Designing a nanobody against an Actinidia DRBM domain-containing protein

Target sequence, possibly a single domain of this protein: MASSKSRLYEICAAKHWHPPSFECCEDGPSHKKLYAFKVTIEVQLEGSTTILECHGAPKSKKKMAEQHATEGALWSVSAGSNYVG

Starting nanobody (VHH): EVQLVESGGGLVQPGGSLRLSCAASRFDLSGYGAYWVRQAPGKGLEWVSEIKYNGRPEKYPDSVKGRFTISRDNAKNTLYLQMNSLRPEDTAVYYCAAMPQDDYDDDSSGDLFYRGQGTLVTVSS

In silico complex, binder last:
């Protein structure tokens, strides 16, 4: 199954949007660091541009934090659509 | 069919409080990691609280820390979000989400799901 990140890139490409932007933040003490991602999507509809900033929950593994935020981004661009079943 | 139904939203003045509820049906919510997320008009989804299946106090972003409290009531199969000291920037549609538990390290299975319409919270003077 394609990763959540790959799916988000595909949606942005299919809709002719810029690629999604990923930004990682760290939190917590150094021996128990947590990671959280912000995923930003520039949505272009009818000649207007809306910036969607999706913030995922912190996770102990960086890839899981990225995936969580990416799932929120997929939800934001696909809510109620026939894209994600 | 599995459902999550959010309720408790409404119009409130800045500084006010609301308690949101999320009733789960046809599955045991306590076996899942659970989240409150919100989506302000024209914005993307952002998490506002997380509670793990074991019920320990969970994480909040700095924007709501100290003001919001997530909890669950296993007898009622219900998740709650107590929101205090509300601000205009808290205006959003609030959703609860549960994630299947098939990873060992607190991690979700990777899919968010949404089973209701959400509940609108408007904070305005």
């Amino acid at each position: 199954m394609a990763s959540s990140k790959s799916r988000l890139y595909e949606i942005c490409a299919a809709k002719h949007w810029h690629p999604p932007s990923f930004e990682c933040c760290e939190d917590g003490p150094s021996h128990k660091k947590l990671y959280a991602f912000k995923v930003t999507i520039e949505v272009q509809l009818e000649g207007s541009t809306t910036i969607l900033e999706c913030h995922g929950a912190p996770k102990s593994k960086k890839k899981m934090a990225e995936q969580h935020a990416t799932e929120g981004a997929l939800w934001s661009v696909s809510a109620g659509s026939n894209y994600v079943g | 069919e599995v459902q999550l139904v959010e309720s408790g939203g409404g119009l409130v003045q800045p500084g006010g409080s609301l308690r949101l509820s999320c009733a789960a049906s046809r599955f045991d919510l306590s076996g899942y990691g659970a989240y409150w997320v919100r989506q302000a008009p024209g914005k993307g989804l952002e998490w506002v609280s997380e509670i793990k299946y074991n019920g320990r106090p969970e994480k909040y972003p700095d924007s709501v820390k100290g003001r919001f409290t997530i909890s669950r009531d296993n007898a009622k199969n219900t998740l709650y979000l107590q929101m205090n000291s509300l601000r205009p920037e808290d205006t959003a549609v609030y959703y609860c989400a549960a994630m299947p538990q098939d990873d060992y390290d607190d991690d979700s299975s990777g899919d968010l799901f949404y089973r209701g319409q959400g509940t609108l919270v408007t904070v305005s003077s």

The target site includes helical residues (Met64, His68, Glu71, Gly72, Trp75, Ser76), a strand running from Thr50 to Gly56, and the loop from Ala57 to Ser60. Numbering is sequential along each chain, not by an antibody scheme, and every mutation is in the binder. All structures and binding effects here are computed, and only experiments could confirm them.

1. The starting design cannot be placed reliably on the target, so Tyr114 in CDR3 has no known partners. What does Y114M do? Result: Predicted affinity is essentially unchanged. The placement stays uncertain, and the starting design remains the running best.

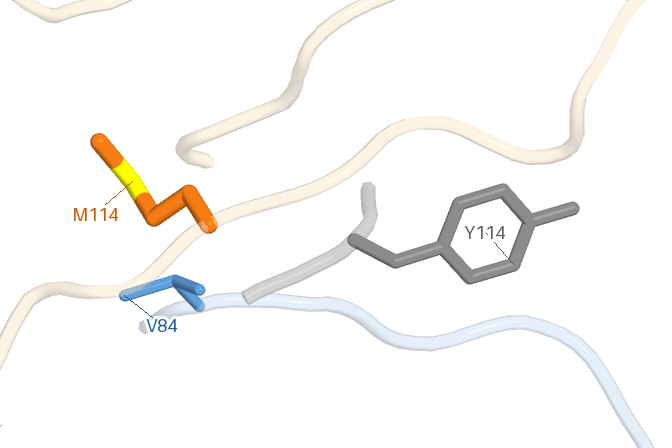
Y114M near target Val84, with the old binder overlaid on the new pose (old side chain gray, new one orange, target residues blue). The close-ups each come from a single predicted structure, whose polar contacts are dashed; the discussion ignores those that don't recur across predictions.

2. Met99 and Tyr104, also in CDR3, likewise have no assignable contacts. How does M99Y+Y104D fare? Result: The pair is predicted to stabilize the complex and is carried forward. The binder now adopts a pose, but neither new residue holds a consistent target contact, so the cause is unclear.

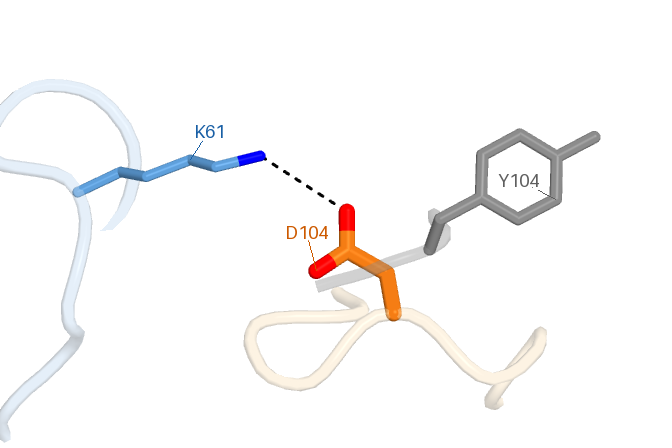
Y104D, shown with target Lys61.

3. Glu50 in CDR2 forms a salt bridge with target Lys59, and Asp106 in CDR3 grazes target Ser60. What follows from E50L+D106N? Result: Predicted affinity falls, and the pair is dropped. The pose becomes unreliable. Losing the acid opposite the lysine is a plausible cause, though neither mutation is tested alone.

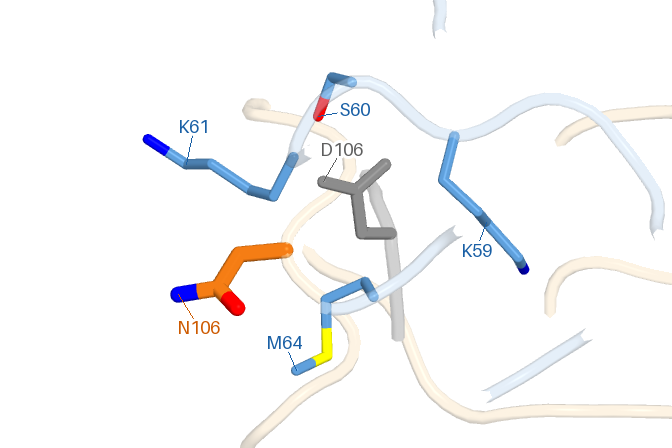
D106N, shown with target Lys59, Ser60, Lys61 and Met64.

4. Leu112 in CDR3 makes no lasting contact with the target. Does L112Y matter? Result: Predicted affinity rises sharply, giving a new running best. Tyr112 hydrogen-bonds to target His68 and lies against His68, Glu71 and Trp75, its broad ring probably covering this helix better than leucine can. Binder Val37 now meets target Trp75 and binder Arg115 forms a salt bridge with target Glu71, although binder Tyr35 loses a hydrogen bond to target His68.

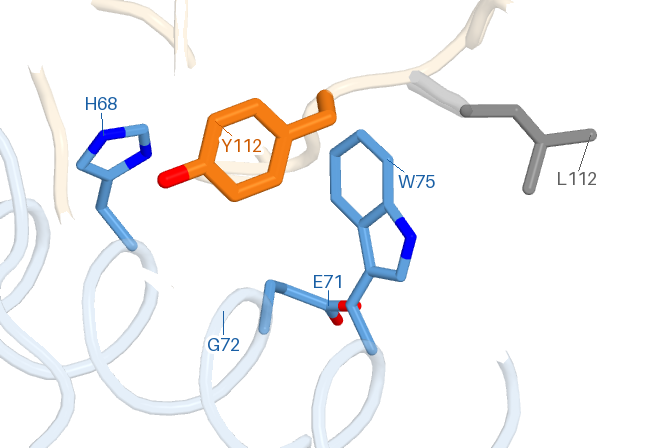
L112Y with target His68, Glu71, Gly72 and Trp75, the old binder overlaid on the new pose.

5. In CDR3, Pro100 has no regular target partner, while Asp111 sits near the like charge of target Glu71. What is the effect of P100D+D111L? Result: The variant is inferior by the score and is set aside. Leu111 rests against target Gln67, His68 and Glu71, and binder Tyr35 regains its bond to target His68. These gains do not explain the decline, which may reflect the loss of proline's restraint on the loop.

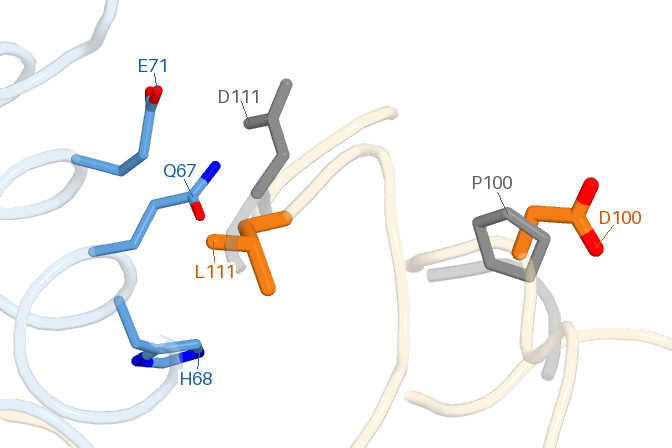
P100D+D111L, shown with target Gln67, His68 and Glu71.

6. Asn54 in CDR2 lacks a stable contact, whereas Tyr112 engages target His68, Glu71 and Trp75. How does N54K+Y112L compare? Result: It is predicted to destabilize the complex greatly and is discarded. Lys54 finds no partner. Leu112 reaches target Glu71 and Trp75 but not His68, and binder Asp111 gains a hydrogen bond to target Gln67. Given step 4, the missing ring is the likely cause.

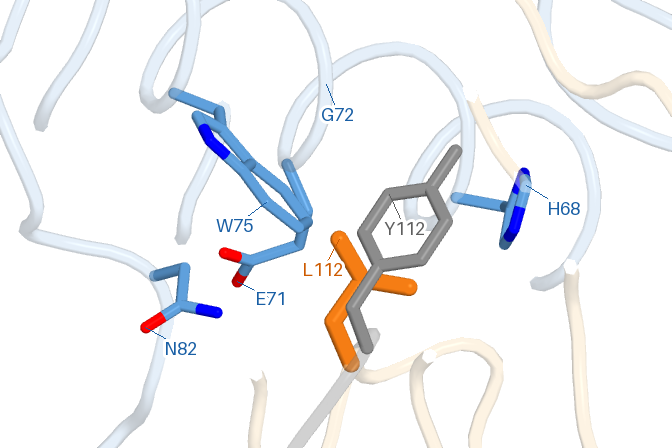
Y112L, shown with target His68, Glu71, Gly72 and Trp75.

7. With Asp111 still close to target Glu71, what does D111L do alone? Result: Predicted affinity holds about level, and the running best stands. Leu111 touches target Gln67 and Glu71, binder Tyr35 bonds to target His68, and binder Tyr112 reaches target Gly72, all without net benefit. This points to P100D as the liability in step 5.

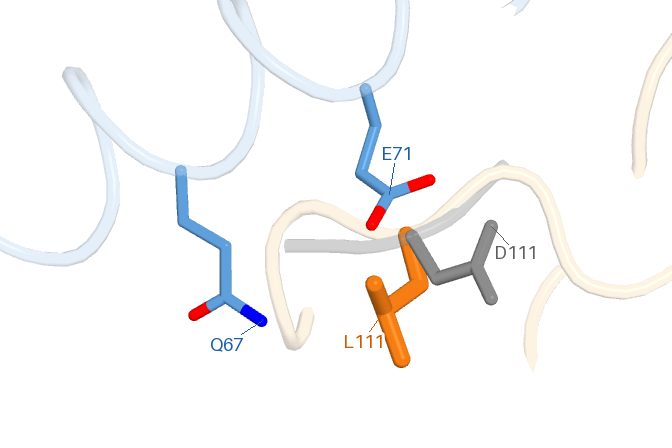
D111L, shown with target Gln67 and Glu71.

8. Gln101 in CDR3 has no persistent target contact. What happens with Q101E? Result: Predicted affinity falls, so glutamine stays. Glu101 has no partner either, and contacts offer no explanation. Another negative charge may disturb an already acidic loop.

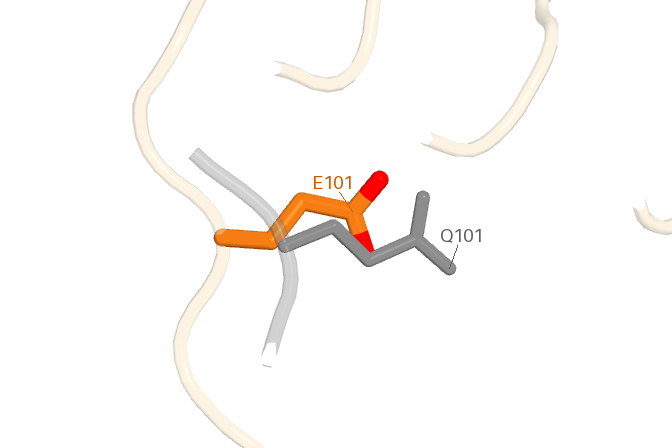
Q101E, with no target residue near enough to draw.

9. Tyr35 in CDR1 lies against target Ala57 and His68 and hydrogen-bonds to target Lys59, while Tyr112 covers the target helix. What comes of Y35H+Y112H? Result: The pair is far inferior by the score and is rejected. No dependable pose remains. The smaller, more polar rings may fill these positions poorly, but their effects cannot be separated.

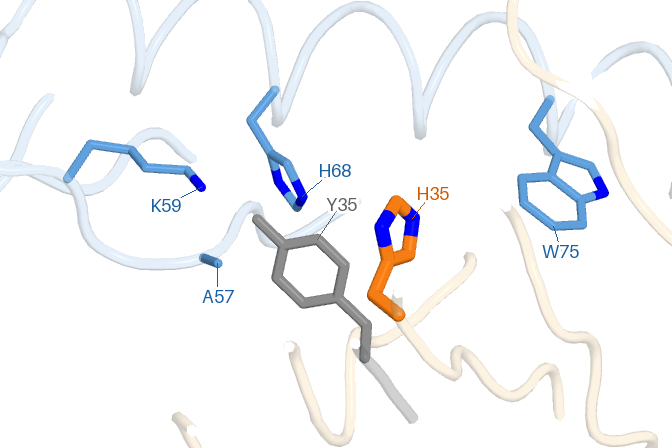
Y35H, shown with target Ala57, Lys59, His68 and Trp75.

10. The same two tyrosines both touch target His68. How does Y35N+Y112M perform? Result: Predicted affinity falls steeply, and both tyrosines are retained. Asn35 hydrogen-bonds to target His68, but Met112 has no firm contact, and binder Arg115 loses its salt bridge to target Glu71. One polar bond seems unable to replace the lost aromatic packing.

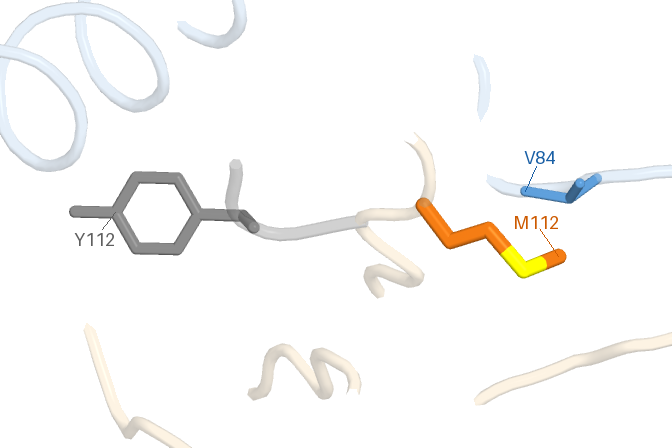
Y112M near target Val84, the old binder overlaid on the new pose.

11. Ser108 in CDR3 brushes target Met64, and Tyr112 hydrogen-bonds to target His68 while lying along the helix. What does S108N+Y112F change? Result: The variant is about equal by the score and is not adopted. Asn108 has no consistent contact, while Phe112 covers target His68, Glu71, Gly72 and Trp75. The ring therefore appears to matter more than the hydroxyl.

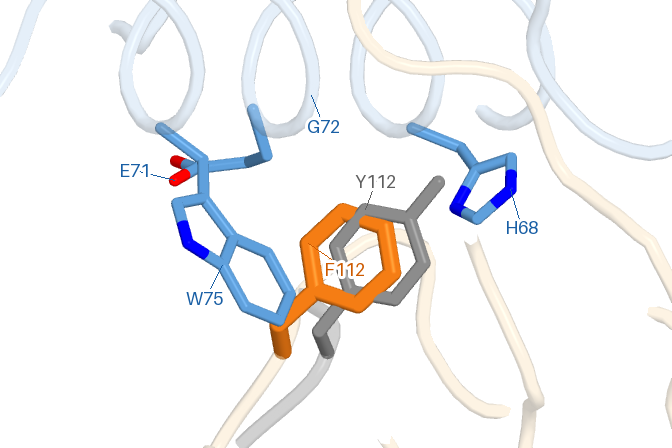
Y112F, shown with target His68, Glu71, Gly72 and Trp75.

12. Tyr35 spans target Ala57, Lys59 and His68. What is predicted for Y35R? Result: The mutation is predicted to destabilize the complex severely and is dropped. The binder can no longer be placed with confidence. Arginine probably sacrifices ring packing while bringing positive charge near target Lys59.

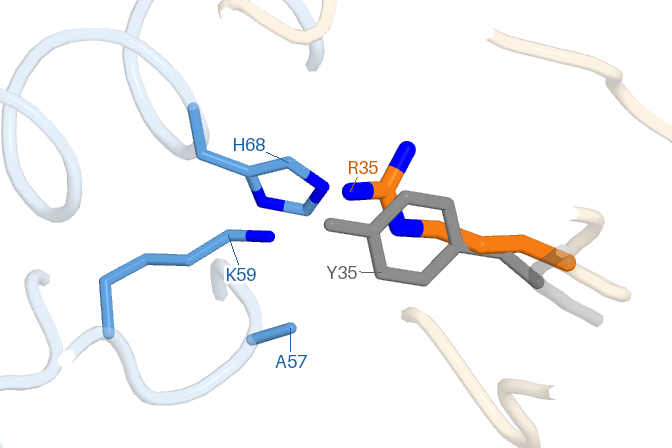
Y35R, shown with target Ala57, Lys59 and His68.

13. Phe113 in CDR3 makes no sustained target contact. How does F113T fare? Result: It is superior by the score and joins the running best. Thr113 also lacks a target partner, but neighboring Tyr112 now reaches target Gly72. The smaller residue may help the loop settle, although that same added contact brings no gain in step 7.

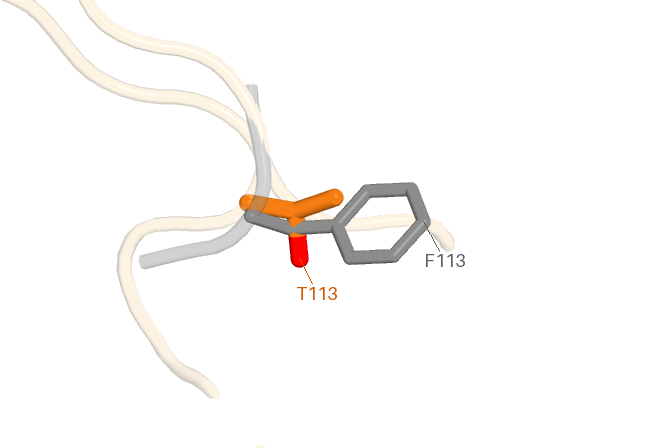
F113T, with no target residue near enough to draw.

14. Ser108 now lightly touches target Ser60 and Met64. What does S108F do? Result: Predicted affinity falls, and serine is kept. Phe108 finds no stable contact. Binder Asp107 gains packing and a salt bridge with target Lys61, but binder Arg115 loses its bridge to target Glu71, suggesting that the bulky ring shifts the loop unfavorably.

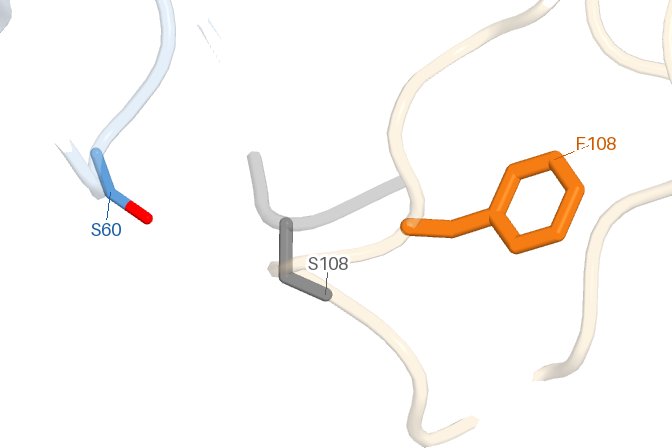
S108F, shown with target Ser60.

15. Tyr112 contacts target His68, Glu71, Gly72 and Trp75. What follows from Y112T? Result: The variant is far inferior by the score and is discarded. Thr112 hydrogen-bonds to target Glu71, but the ring's packing is gone, probably the main cost. Binder Tyr35 loses its bond to target Lys59 and its packing against target His68. Binder Lys59 and Asp107 bond to the target backbone at Pro58 and Ser60, respectively, with the two chains' Lys59 charges now close together.

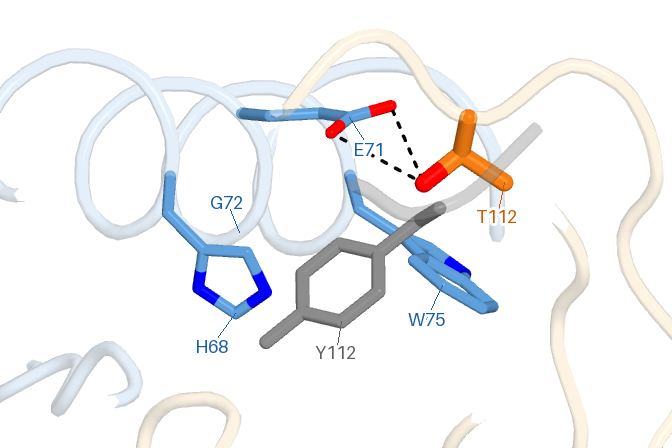
Y112T, shown with target His68, Glu71, Gly72 and Trp75.

16. Tyr35 bonds to target Lys59 and leans on target His68, while Ser108 skims target Ser60 and Met64. How does Y35W+S108N compare? Result: The pair is predicted to destabilize the complex and is not kept. Trp35 meets target Ala57 and His68 without the Lys59 bond, and Asn108 has no partner. Binder Ser109 gains contact with target Lys59, but binder Glu50 loses its salt bridge to that lysine and binder Trp47 its packing against target His55. Since step 11 tolerates S108N, tryptophan's bulk is the likelier cause.

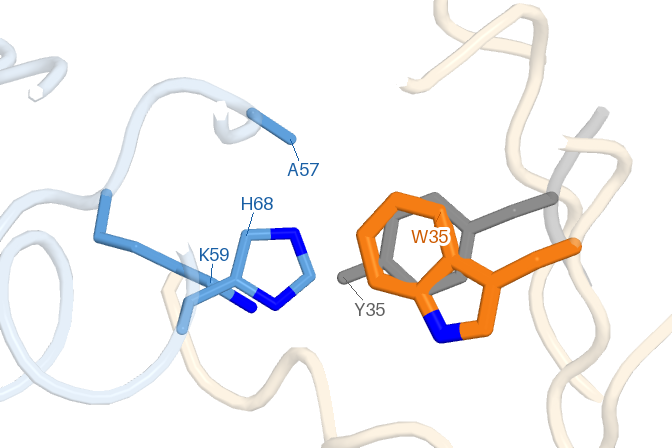
Y35W, shown with target Ala57, Lys59 and His68.

17. Gly33 in CDR1 has no regular target contact. What is the effect of G33Y? Result: Predicted affinity falls sharply, so glycine stays. Tyr33 only grazes target Lys59, and binder Lys59 bonds to the backbone of target Pro58. These contacts hardly explain the loss; the position may need glycine's small size or flexibility.

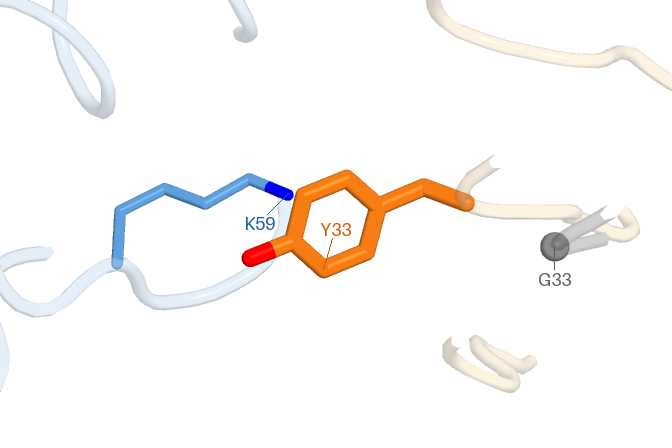
G33Y, shown with target Lys59.

The best design overall carries M99Y+Y104D+L112Y+F113T, has a confidently modelled interface, and is far superior to the start by the score: EVQLVESGGGLVQPGGSLRLSCAASRFDLSGYGAYWVRQAPGKGLEWVSEIKYNGRPEKYPDSVKGRFTISRDNAKNTLYLQMNSLRPEDTAVYYCAAYPQDDDDDDSSGDYTYRGQGTLVTVSS

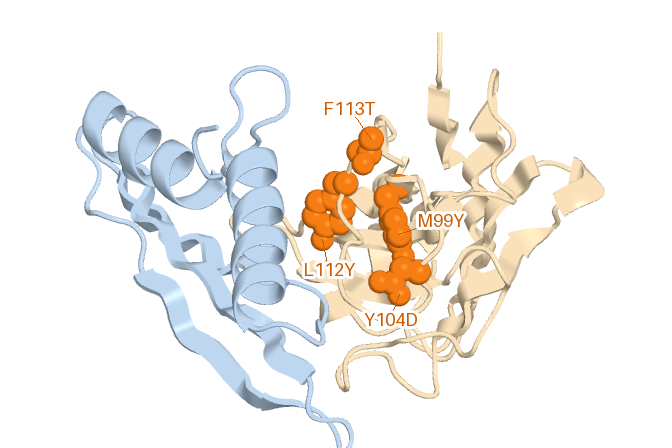
The final complex, with the target pale blue, the binder pale orange and the side chains that differ from the start as orange spheres.

Against this target, the predictions favor a tyrosine or phenylalanine ring at binder position 112, covering target His68, Glu71, Gly72 and Trp75. They also favor binder Tyr35 between target His68 and Lys59, and complementary charges: binder Glu50 opposite target Lys59, and binder Arg115 opposite target Glu71. Much of the remaining interface is untested by mutation. Binder Gly44, Leu45 and Trp47 form backbone hydrogen bonds with the target strand at Glu53 and His55, while binder Val37, Leu45, Tyr95 and Ala97 give target Trp75 a hydrophobic seat.

The predictions disfavor non-aromatic residues at binder position 112, arginine and probably tryptophan at 35, bulky rings at 33 and 108, and added acid at 101 and probably 100. Extra contacts alone do not ensure higher predicted affinity, especially when they come at the expense of aromatic packing or an existing salt bridge.